The starting design was a 71-residue helical minibinder modelled against IscU from Coxiella, a scaffold protein for iron-sulfur cluster assembly. It rested on the target through its first, third and fourth helices.

Target sequence: MQYSKEVLHYFFENVHAGELDKDDPHVRYGEIATSTEGHLFRLYLRCQNDIITEAKFQAYGSVVATAACEYVCRWAEGKTFDEANHLDSDQIQKALNLSSLQVHAALLIERLWKKTLCF

Starting design: MSRIKRRIKRAAEIAKRLAAGRSEEARRAFERVIRVARASDDEEEIEQAAADVLEENPELFHDAFVELARQ

The two are predicted to dock like this:
């Protein structure tokens, strides 16, 4: 598969891989799994005073979805919840320069994002 | 060596170690990525090749990035 330079950047400059303590009351946790491919993605957001202060993810799936997780983590750190609510798959698609064949990964990570923010 | 090339090589080295005893095919695939990363100056070619191997072995590569982030 042909990956954009942006996808490769976020995939290989992956500095938010990891986890936070989901039992910490300041940590929001979300996960999503795909039944057809058996892929699994987890997202952790540490939040204080309505600001996302730290983001981590675990990704067991496609290269594009993994890159999307890293992009979202970088973008979200320092954001308020009001700002964070604006994230959608179109933003992910543009940031990663995705082809039409890769759009499903952006939609998947948008769903994960919304679950983690509890909207 | 560029920052990306170093990161790919380090991640592939960790993934190769994690593959040992679990999948000889995966171990050999990551060894090939390491050799390409040492031999080539074309960063995009290295990145595309590594991404293809990692797409086939996502658990090993994710575990490698988690370990790399701890360092």
């Amino acid at each position: 598969m042909q990956y954009s330079k942006e996808v490769l950047h976020y995939f290989f400059e992956n500095v938010h891989a990891g986890e936070l303590d989901k039992d910490d009351p300041h940590v929001r946790y979300g996960e999503i799994a795909t039944s057809t491919e058996g892929h699994l993605f987890r997202l952790y957001l540490r939040c204080q005073n309505d600001i996302i202060t730290e983001a981590k993810f675990q990704a067991y799936g496609s290269v594009v979805a993994t890159a999307a997780c890293e992009y979202v983590c970088r973008w979200a750190e320092g954001k308020t919840f009001d700002e964070a609510n604006h994230l959608d798959s179109d933003q992910i698609q543009k940031a990663l320069n995705l082809s039409s064949l890769q759009v499903h990964a952006a939609l998947l990570i948008e769903r994960l994002w919304k679950k983690t923010l509890c909207f | 060596m560029s920052r990306i090339k170093r990161r790919i090589k380090r991640a592939a080295e960790i993934a190769k170690r994690l593959a040992a005893g679990r999948s000889e095919e995966a171990r050999r695939a990551f060894e090939r990525v390491i050799r390409v990363a040492r031999a080539s100056d074309d960063e995009e070619e290295i990145e595309q090749a590594a991404a293809d191997v990692l797409e086939e072995n996502p658990e090993l590569f994710h575990d490698a990035f988690v370990e790399l982030a701890r360092q």

Binder residues I8, E47, A50, A51, L54, F61 and F65 surrounded F12, an aromatic residue on a target helix. Binder helix 1 also met the target's E13 and N14, helix 3 reached its Y3, S62 and V63, and helix 4 ran along its Q58 to Y60 strand. Nothing was measured in the laboratory: the structures were computed, and each effect was judged by a prediction model's score for the interface.

The first mutant changed R to K at position 7, in helix 1, and was level with the starting design by the score. R7 had donated hydrogen bonds to the backbone of target F12 and N14. The lysine kept the bond to F12 and lay against that residue, but lost the bond to N14. A long, positive side chain with one of the two bonds apparently sufficed. The starting design remained the running best.

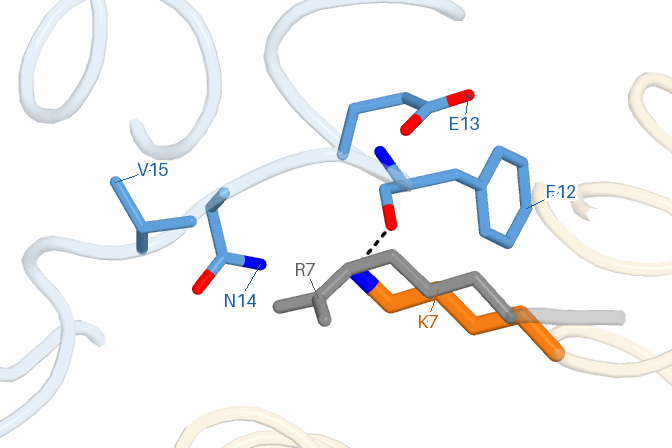
R to K at position 7 near target F12, E13 and N14, with the old side chain in gray, the new one in orange and target residues in blue. Here and below, any dashes link polar atoms that lie close in one sampled model; the text goes by what most predictions agree on, which may be fewer bonds.

Changing E to K at position 55, in helix 3, gave an inferior score. The glutamate had rested against target S62 and V63 and formed a hydrogen bond with the V63 backbone. A carboxylate can accept a bond from a backbone NH, whereas a lysine side chain can only donate. This may be why the mutant could not be placed reliably on the target, and E55 was kept.

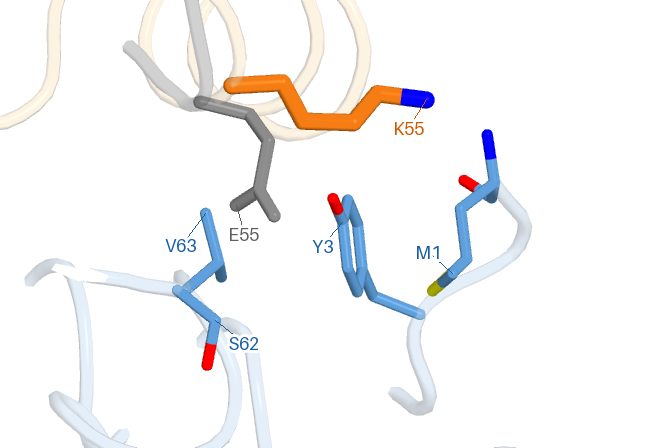
E to K at position 55 near target Y3, S62 and V63, with the mutant laid onto the earlier design's pose.

The next mutant combined R to M at position 7 with Q to E at position 48, in helix 3, and was inferior by the score. Methionine could not supply the arginine's hydrogen bonds, while glutamate altered a residue that had touched target Y3 and L8 and bonded to the Y3 backbone. The docking became uncertain, and this result alone could not apportion the blame. Both mutations were dropped.

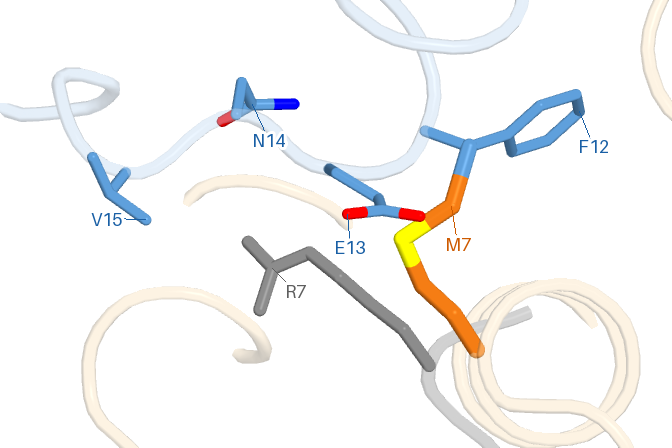
R to M at position 7 beside target F12, E13 and N14.

Made by itself, Q to E at position 48 also scored as inferior. No dependable pose emerged. Glutamate is nearly the same shape as glutamine, but it carries a charge and lacks the amide donor, either of which might have disturbed the contact with target Y3 and L8. Since this mutation was harmful alone, the preceding pair said little about methionine at position 7. Q48 stayed.

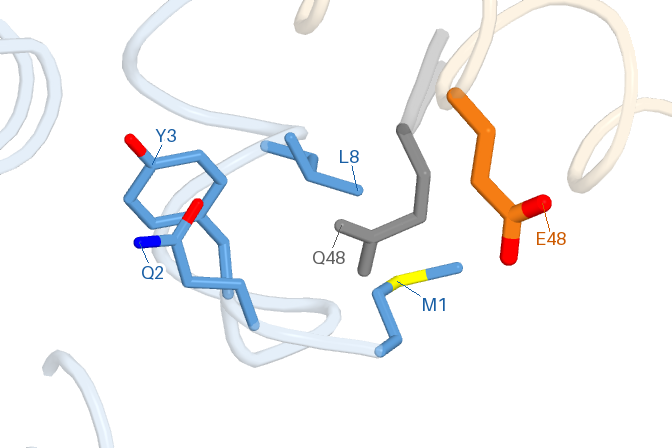
Q to E at position 48 beside target Y3 and L8.

In helix 4, H to I at position 62 was inferior to the running best. The histidine had lain along target Q58, A59 and Y60, with a hydrogen bond to the A59 backbone. The exposed edge of a strand offers polar backbone groups, which a branched hydrocarbon probably suited less well than a flat, polar ring. The mutant's placement was doubtful, and histidine was retained.

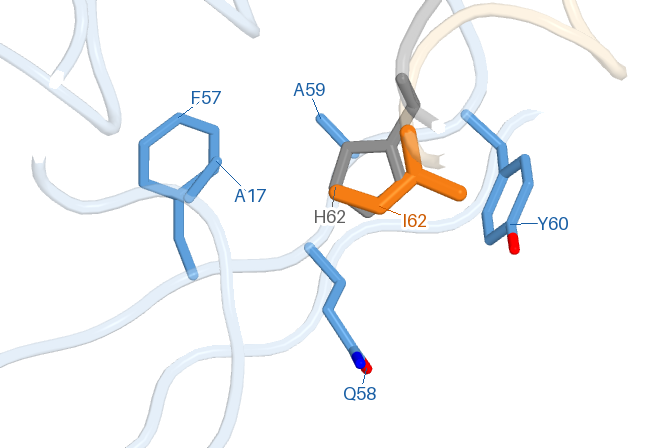
H to I at position 62 against target Q58, A59 and Y60.

The neighboring mutation, F to W at position 61, left the score about where it had been. Tryptophan leaned on target F11 and F12 just as phenylalanine had. Elsewhere, binder L54 gained a contact with target V63, while binder Q48 and A51 lost some of their hold near target Y3. There seemed to be room for the larger ring but no net benefit, so it was not adopted.

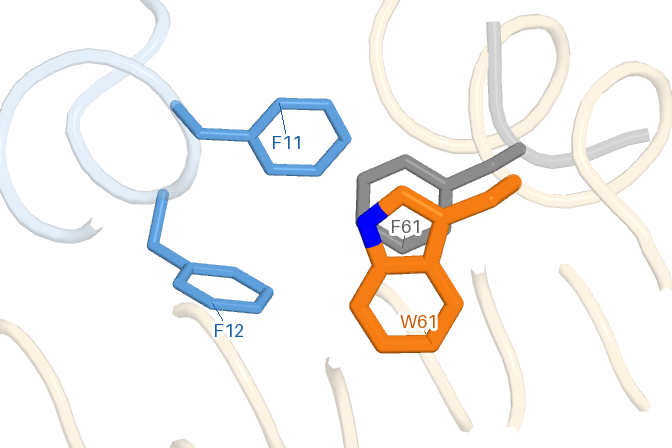
F to W at position 61 beside target F11 and F12.

With F to Y at position 61, the score was again essentially unchanged. Tyrosine kept the contact with target F11 but exchanged F12 for G61, forming a hydrogen bond to that residue's backbone. The position thus lay within reach of both aromatic and polar partners, and trading one for the other appeared to be an even exchange. The running best stood.

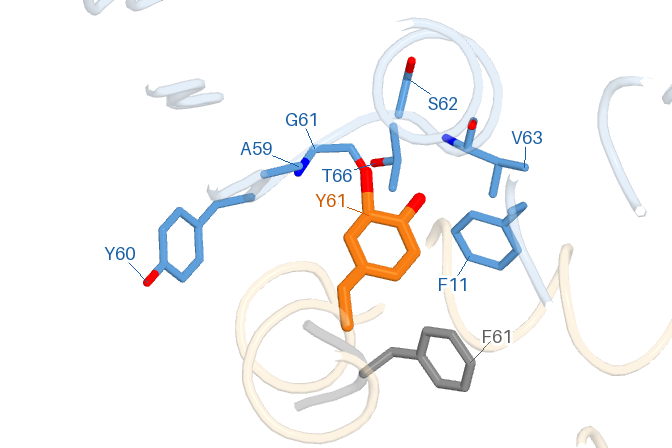
F to Y at position 61 among target F11, Y60, G61 and T66.

The mutant with F to L at position 61 likewise tied with the running best. Leucine reached target F11 but not F12. Evidently this position needed neither an aromatic ring nor its own contact with F12, perhaps because several other binder residues already covered it. Phenylalanine was left in place.

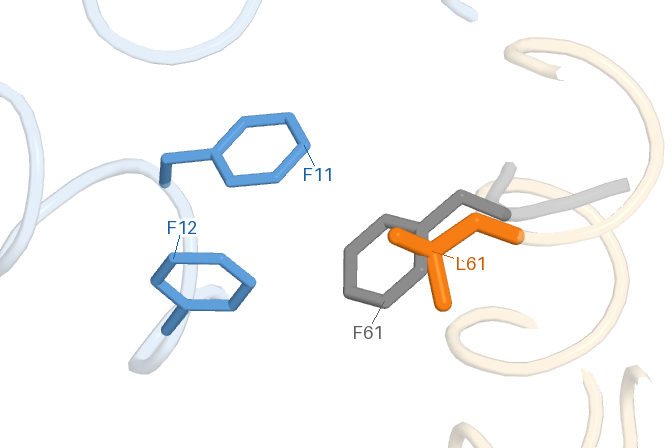
F to L at position 61 next to target F11 and F12.

Two mutations in helix 1, R to W at position 3 and R to E at position 7, together proved inferior by the score. They removed the salt bridge from binder R3 to target E13 and the backbone hydrogen bonds of binder R7, and put a negative charge near E13. Any of these could have accounted for the poorly defined complex. Both arginines were kept.

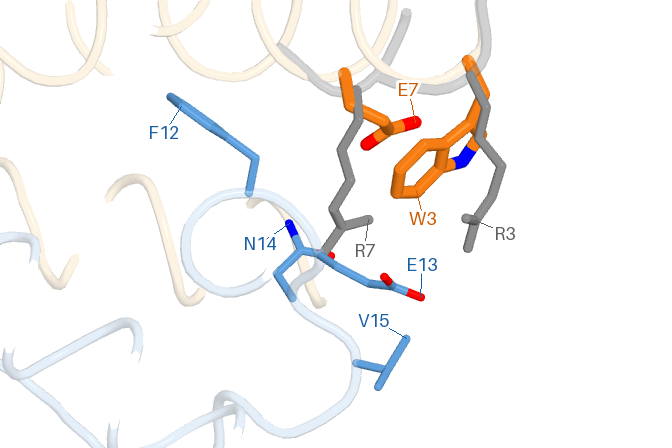
R to W at position 3 and R to E at position 7 near target F12, E13 and N14.

Also in helix 1, I to Y at position 4 was superior by the score. Isoleucine had touched only target E13, whereas tyrosine spanned both F12 and E13, and its broad ring plausibly covered the target helix better. The surroundings shifted too. Binder E47 gained a salt bridge with target K5, and binder A51 and L54 reached target L8 and V63 respectively, while binder R7 and Q48 each lost a hydrogen bond. This mutant became the running best.

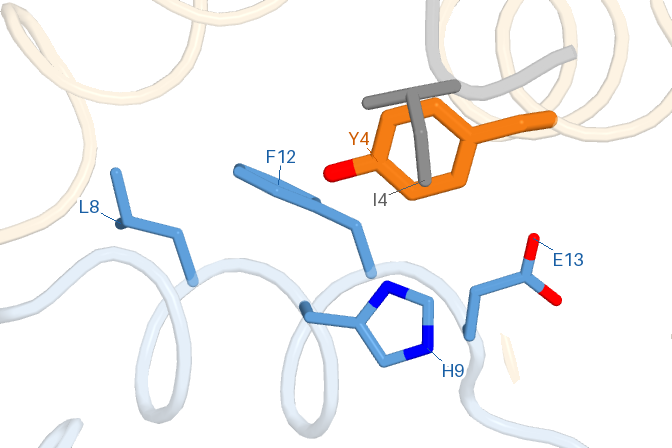
I to Y at position 4 beside target L8, F12 and E13.

Pairing Y to I at position 4 with L to R at position 54, in helix 3, made the design far inferior. The leucine had nestled among target F11, F12 and V63, and the mutant had no trustworthy pose. The change at position 4 merely undid the previous gain, so the size of the fall suggested an added cost from placing arginine's charge in a hydrophobic patch. Y4 and L54 were retained.

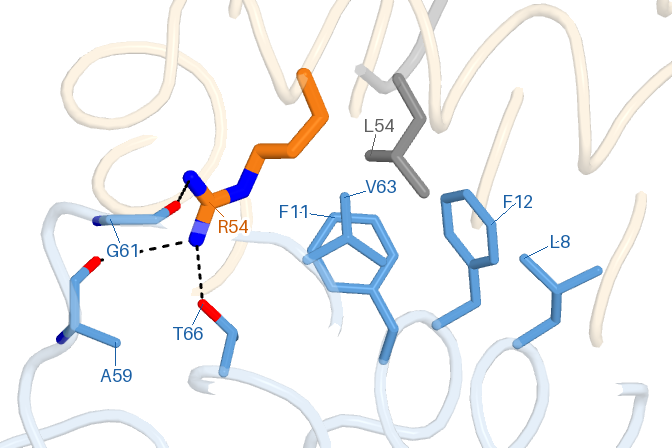
L to R at position 54 among target F11, F12 and V63.

A mutant carrying E to Q at position 59 and V to A at position 66, both in helix 4, was far inferior by the score. Binder E59 had touched target Y60, and binder V66 had touched target A17. One mutation removed a charge and the other trimmed a hydrophobic side chain, and the model no longer settled on a clear arrangement. These modest contacts did not explain so large a loss, and neither mutation was isolated or kept.

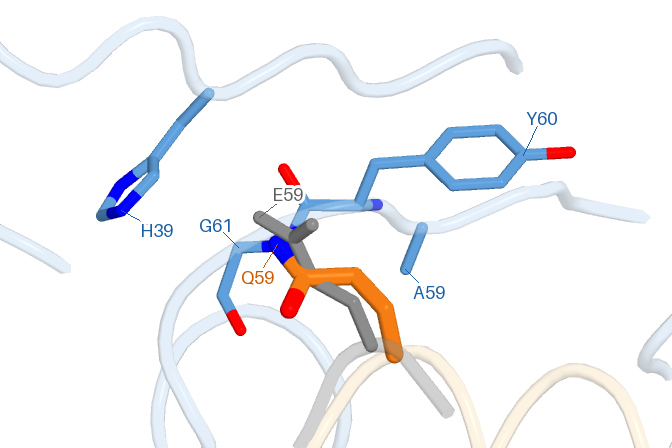
E to Q at position 59 near target H39, Y60 and G61.

When F to E at position 61 was made alone, the score was inferior. Phenylalanine had lain against target F11 and F12, and with glutamate the docking was uncertain. Since tryptophan, tyrosine and leucine had all been tolerated, this version of the binder probably relied on some hydrophobic bulk here. The mutation was set aside.

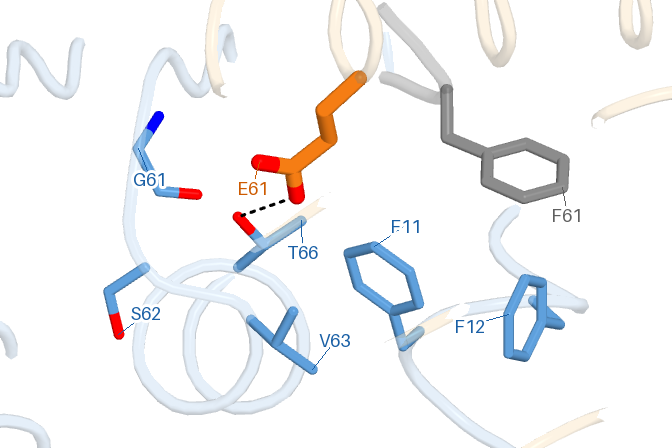
F to E at position 61 near target F11, F12 and T66.

By the score, L to F at position 54 was far superior. Phenylalanine kept the leucine's contacts with target F11 and F12 and gave up V63. In helix 1, binder Y4 traded its contact with target F12 for a hydrogen bond to the L8 backbone, and binder R7 regained its bond to F12 and touched E13. Binder E47 and A51 each lost a contact. The contacts alone did not account for so large a gain, but a ring may have fitted the two target rings more snugly than leucine did. The mutant became the running best.

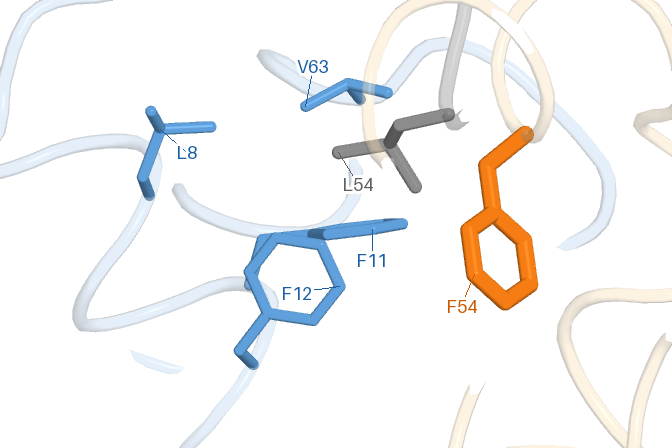
L to F at position 54 among target L8, F11, F12 and V63.

In helix 3, A to Y at position 51 together with E to Y at position 55 gave a far inferior result. The small A51 had sat close against target Y3 and V63, where a tyrosine probably lacked room. Binder E55 had by now been bonding to both target Y3 and the V63 backbone, and its carboxylate was lost. Either change could have caused the unreliable pose, and neither was carried forward.

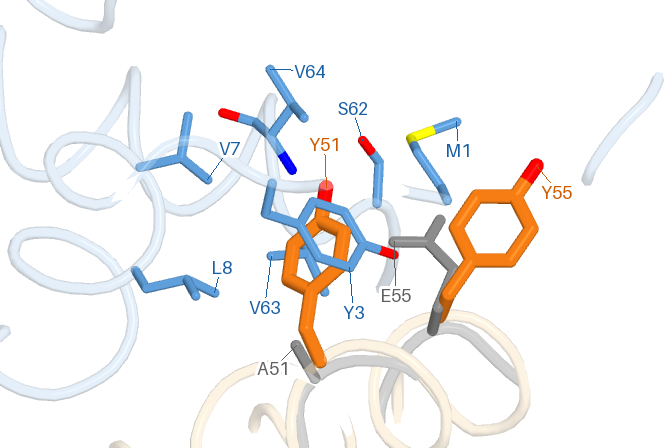
A to Y at position 51 and E to Y at position 55 near target Y3, S62 and V63, with the mutant laid onto the earlier design's pose.

The combination of E to D at position 47 and A to D at position 51, in the same helix, scored as far inferior. The first shortened a side chain that had reached target L8, and the second put a charge against target Y3 and V63. Aspartate also favors helices less than either residue it replaced. No clear pose was available to distinguish these explanations, and the running best was unchanged.

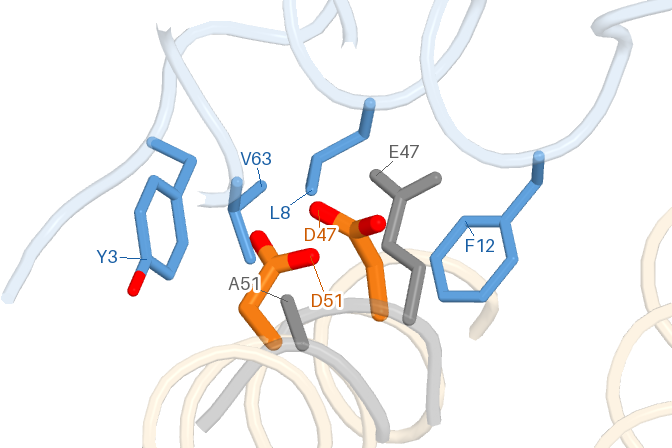
E to D at position 47 and A to D at position 51 near target Y3, L8 and V63, with the mutant laid onto the earlier design's pose.

Another mutant joined A to L at position 11, in helix 1, with F to E at position 61, and was superior by the score. Leucine met target F12 as alanine had, but with a larger hydrophobic surface. In the running best, binder F61 had come to touch target F11, G61, S62, V63 and T66. The glutamate instead lay against A59, Y60 and T66 and formed a hydrogen bond with T66. Nearby, binder H62 lost a main-chain bond to target A59 and gained a contact with A17.

Glutamate at position 61 had been harmful earlier, so its setting appeared to matter. Binder F54 and L11 may have supplied enough hydrophobic packing to free this position for a polar role, or the leucine may simply have outweighed a continuing cost. Neither mutation could be credited alone, and both entered the running best.

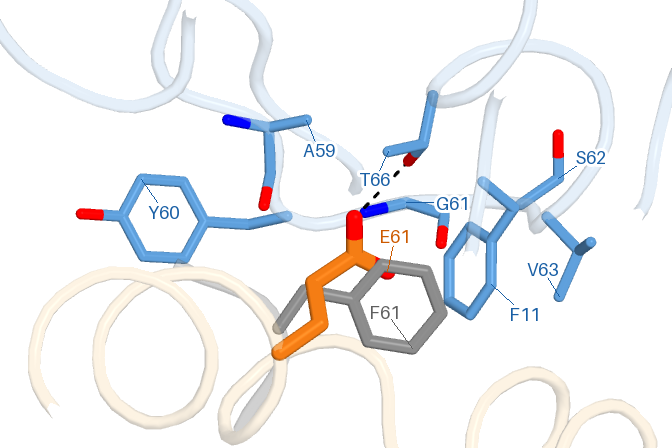
F to E at position 61 among target A59, Y60 and T66.

In helix 4, F to S at position 65 was far inferior to the running best. The phenylalanine had covered target F11, F12 and N14, whereas serine only grazed N14 and A17. Binder E61 picked up a contact with target F11 but lost A59, and binder A51 and P58 lost target V63 and H39 respectively. Removing the ring probably left a gap over the aromatic pair that a small polar residue could not fill. F65 was kept.

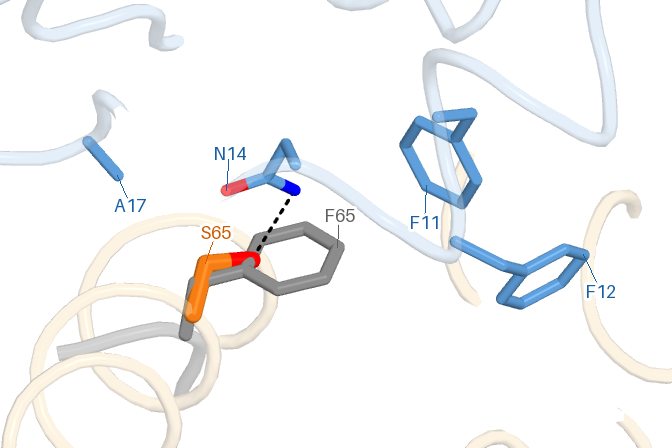
F to S at position 65 beside target F11, F12, N14 and A17.

The best design overall carried I to Y at position 4, A to L at position 11, L to F at position 54 and F to E at position 61. It was far superior to the start by the score, and its interface was predicted with confidence.

Final design: MSRYKRRIKRLAEIAKRLAAGRSEEARRAFERVIRVARASDDEEEIEQAAADVFEENPELEHDAFVELARQ

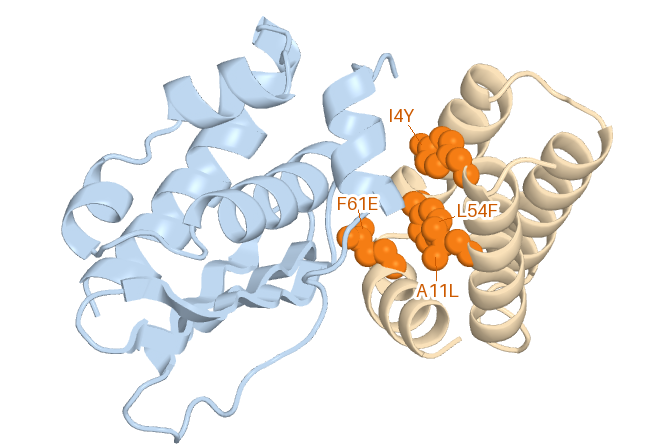
The whole final complex, with the target in pale blue, the binder in pale orange and the side chains that differ from the start as orange spheres.

Above all, the predictions favored close hydrophobic cover for target F11 and F12. Aromatic rings at binder positions 54 and 65 served best, supported by I8, L11 and A50, with tyrosine at position 4 spanning target F12 and E13. Position 61 accepted several hydrophobic residues, and glutamate appeared in a superior design only alongside F54 and L11.

Around this center, the predictions favored specific polar partners: glutamate at binder position 55 for target Y3 and the V63 backbone, glutamine at 48 beside Y3, and histidine at 62 along the target strand. Positive residues at 3 and 7 near target E13, a small residue at 51, and the original E47, E59 and V66 also seemed worth keeping, although the evidence came from paired mutations. The changes to avoid, on these predictions, were a small polar residue at 65, lysine at 55, glutamate at 48 and isoleucine at 62, and probably also charge at 54 and either bulk or charge at 51.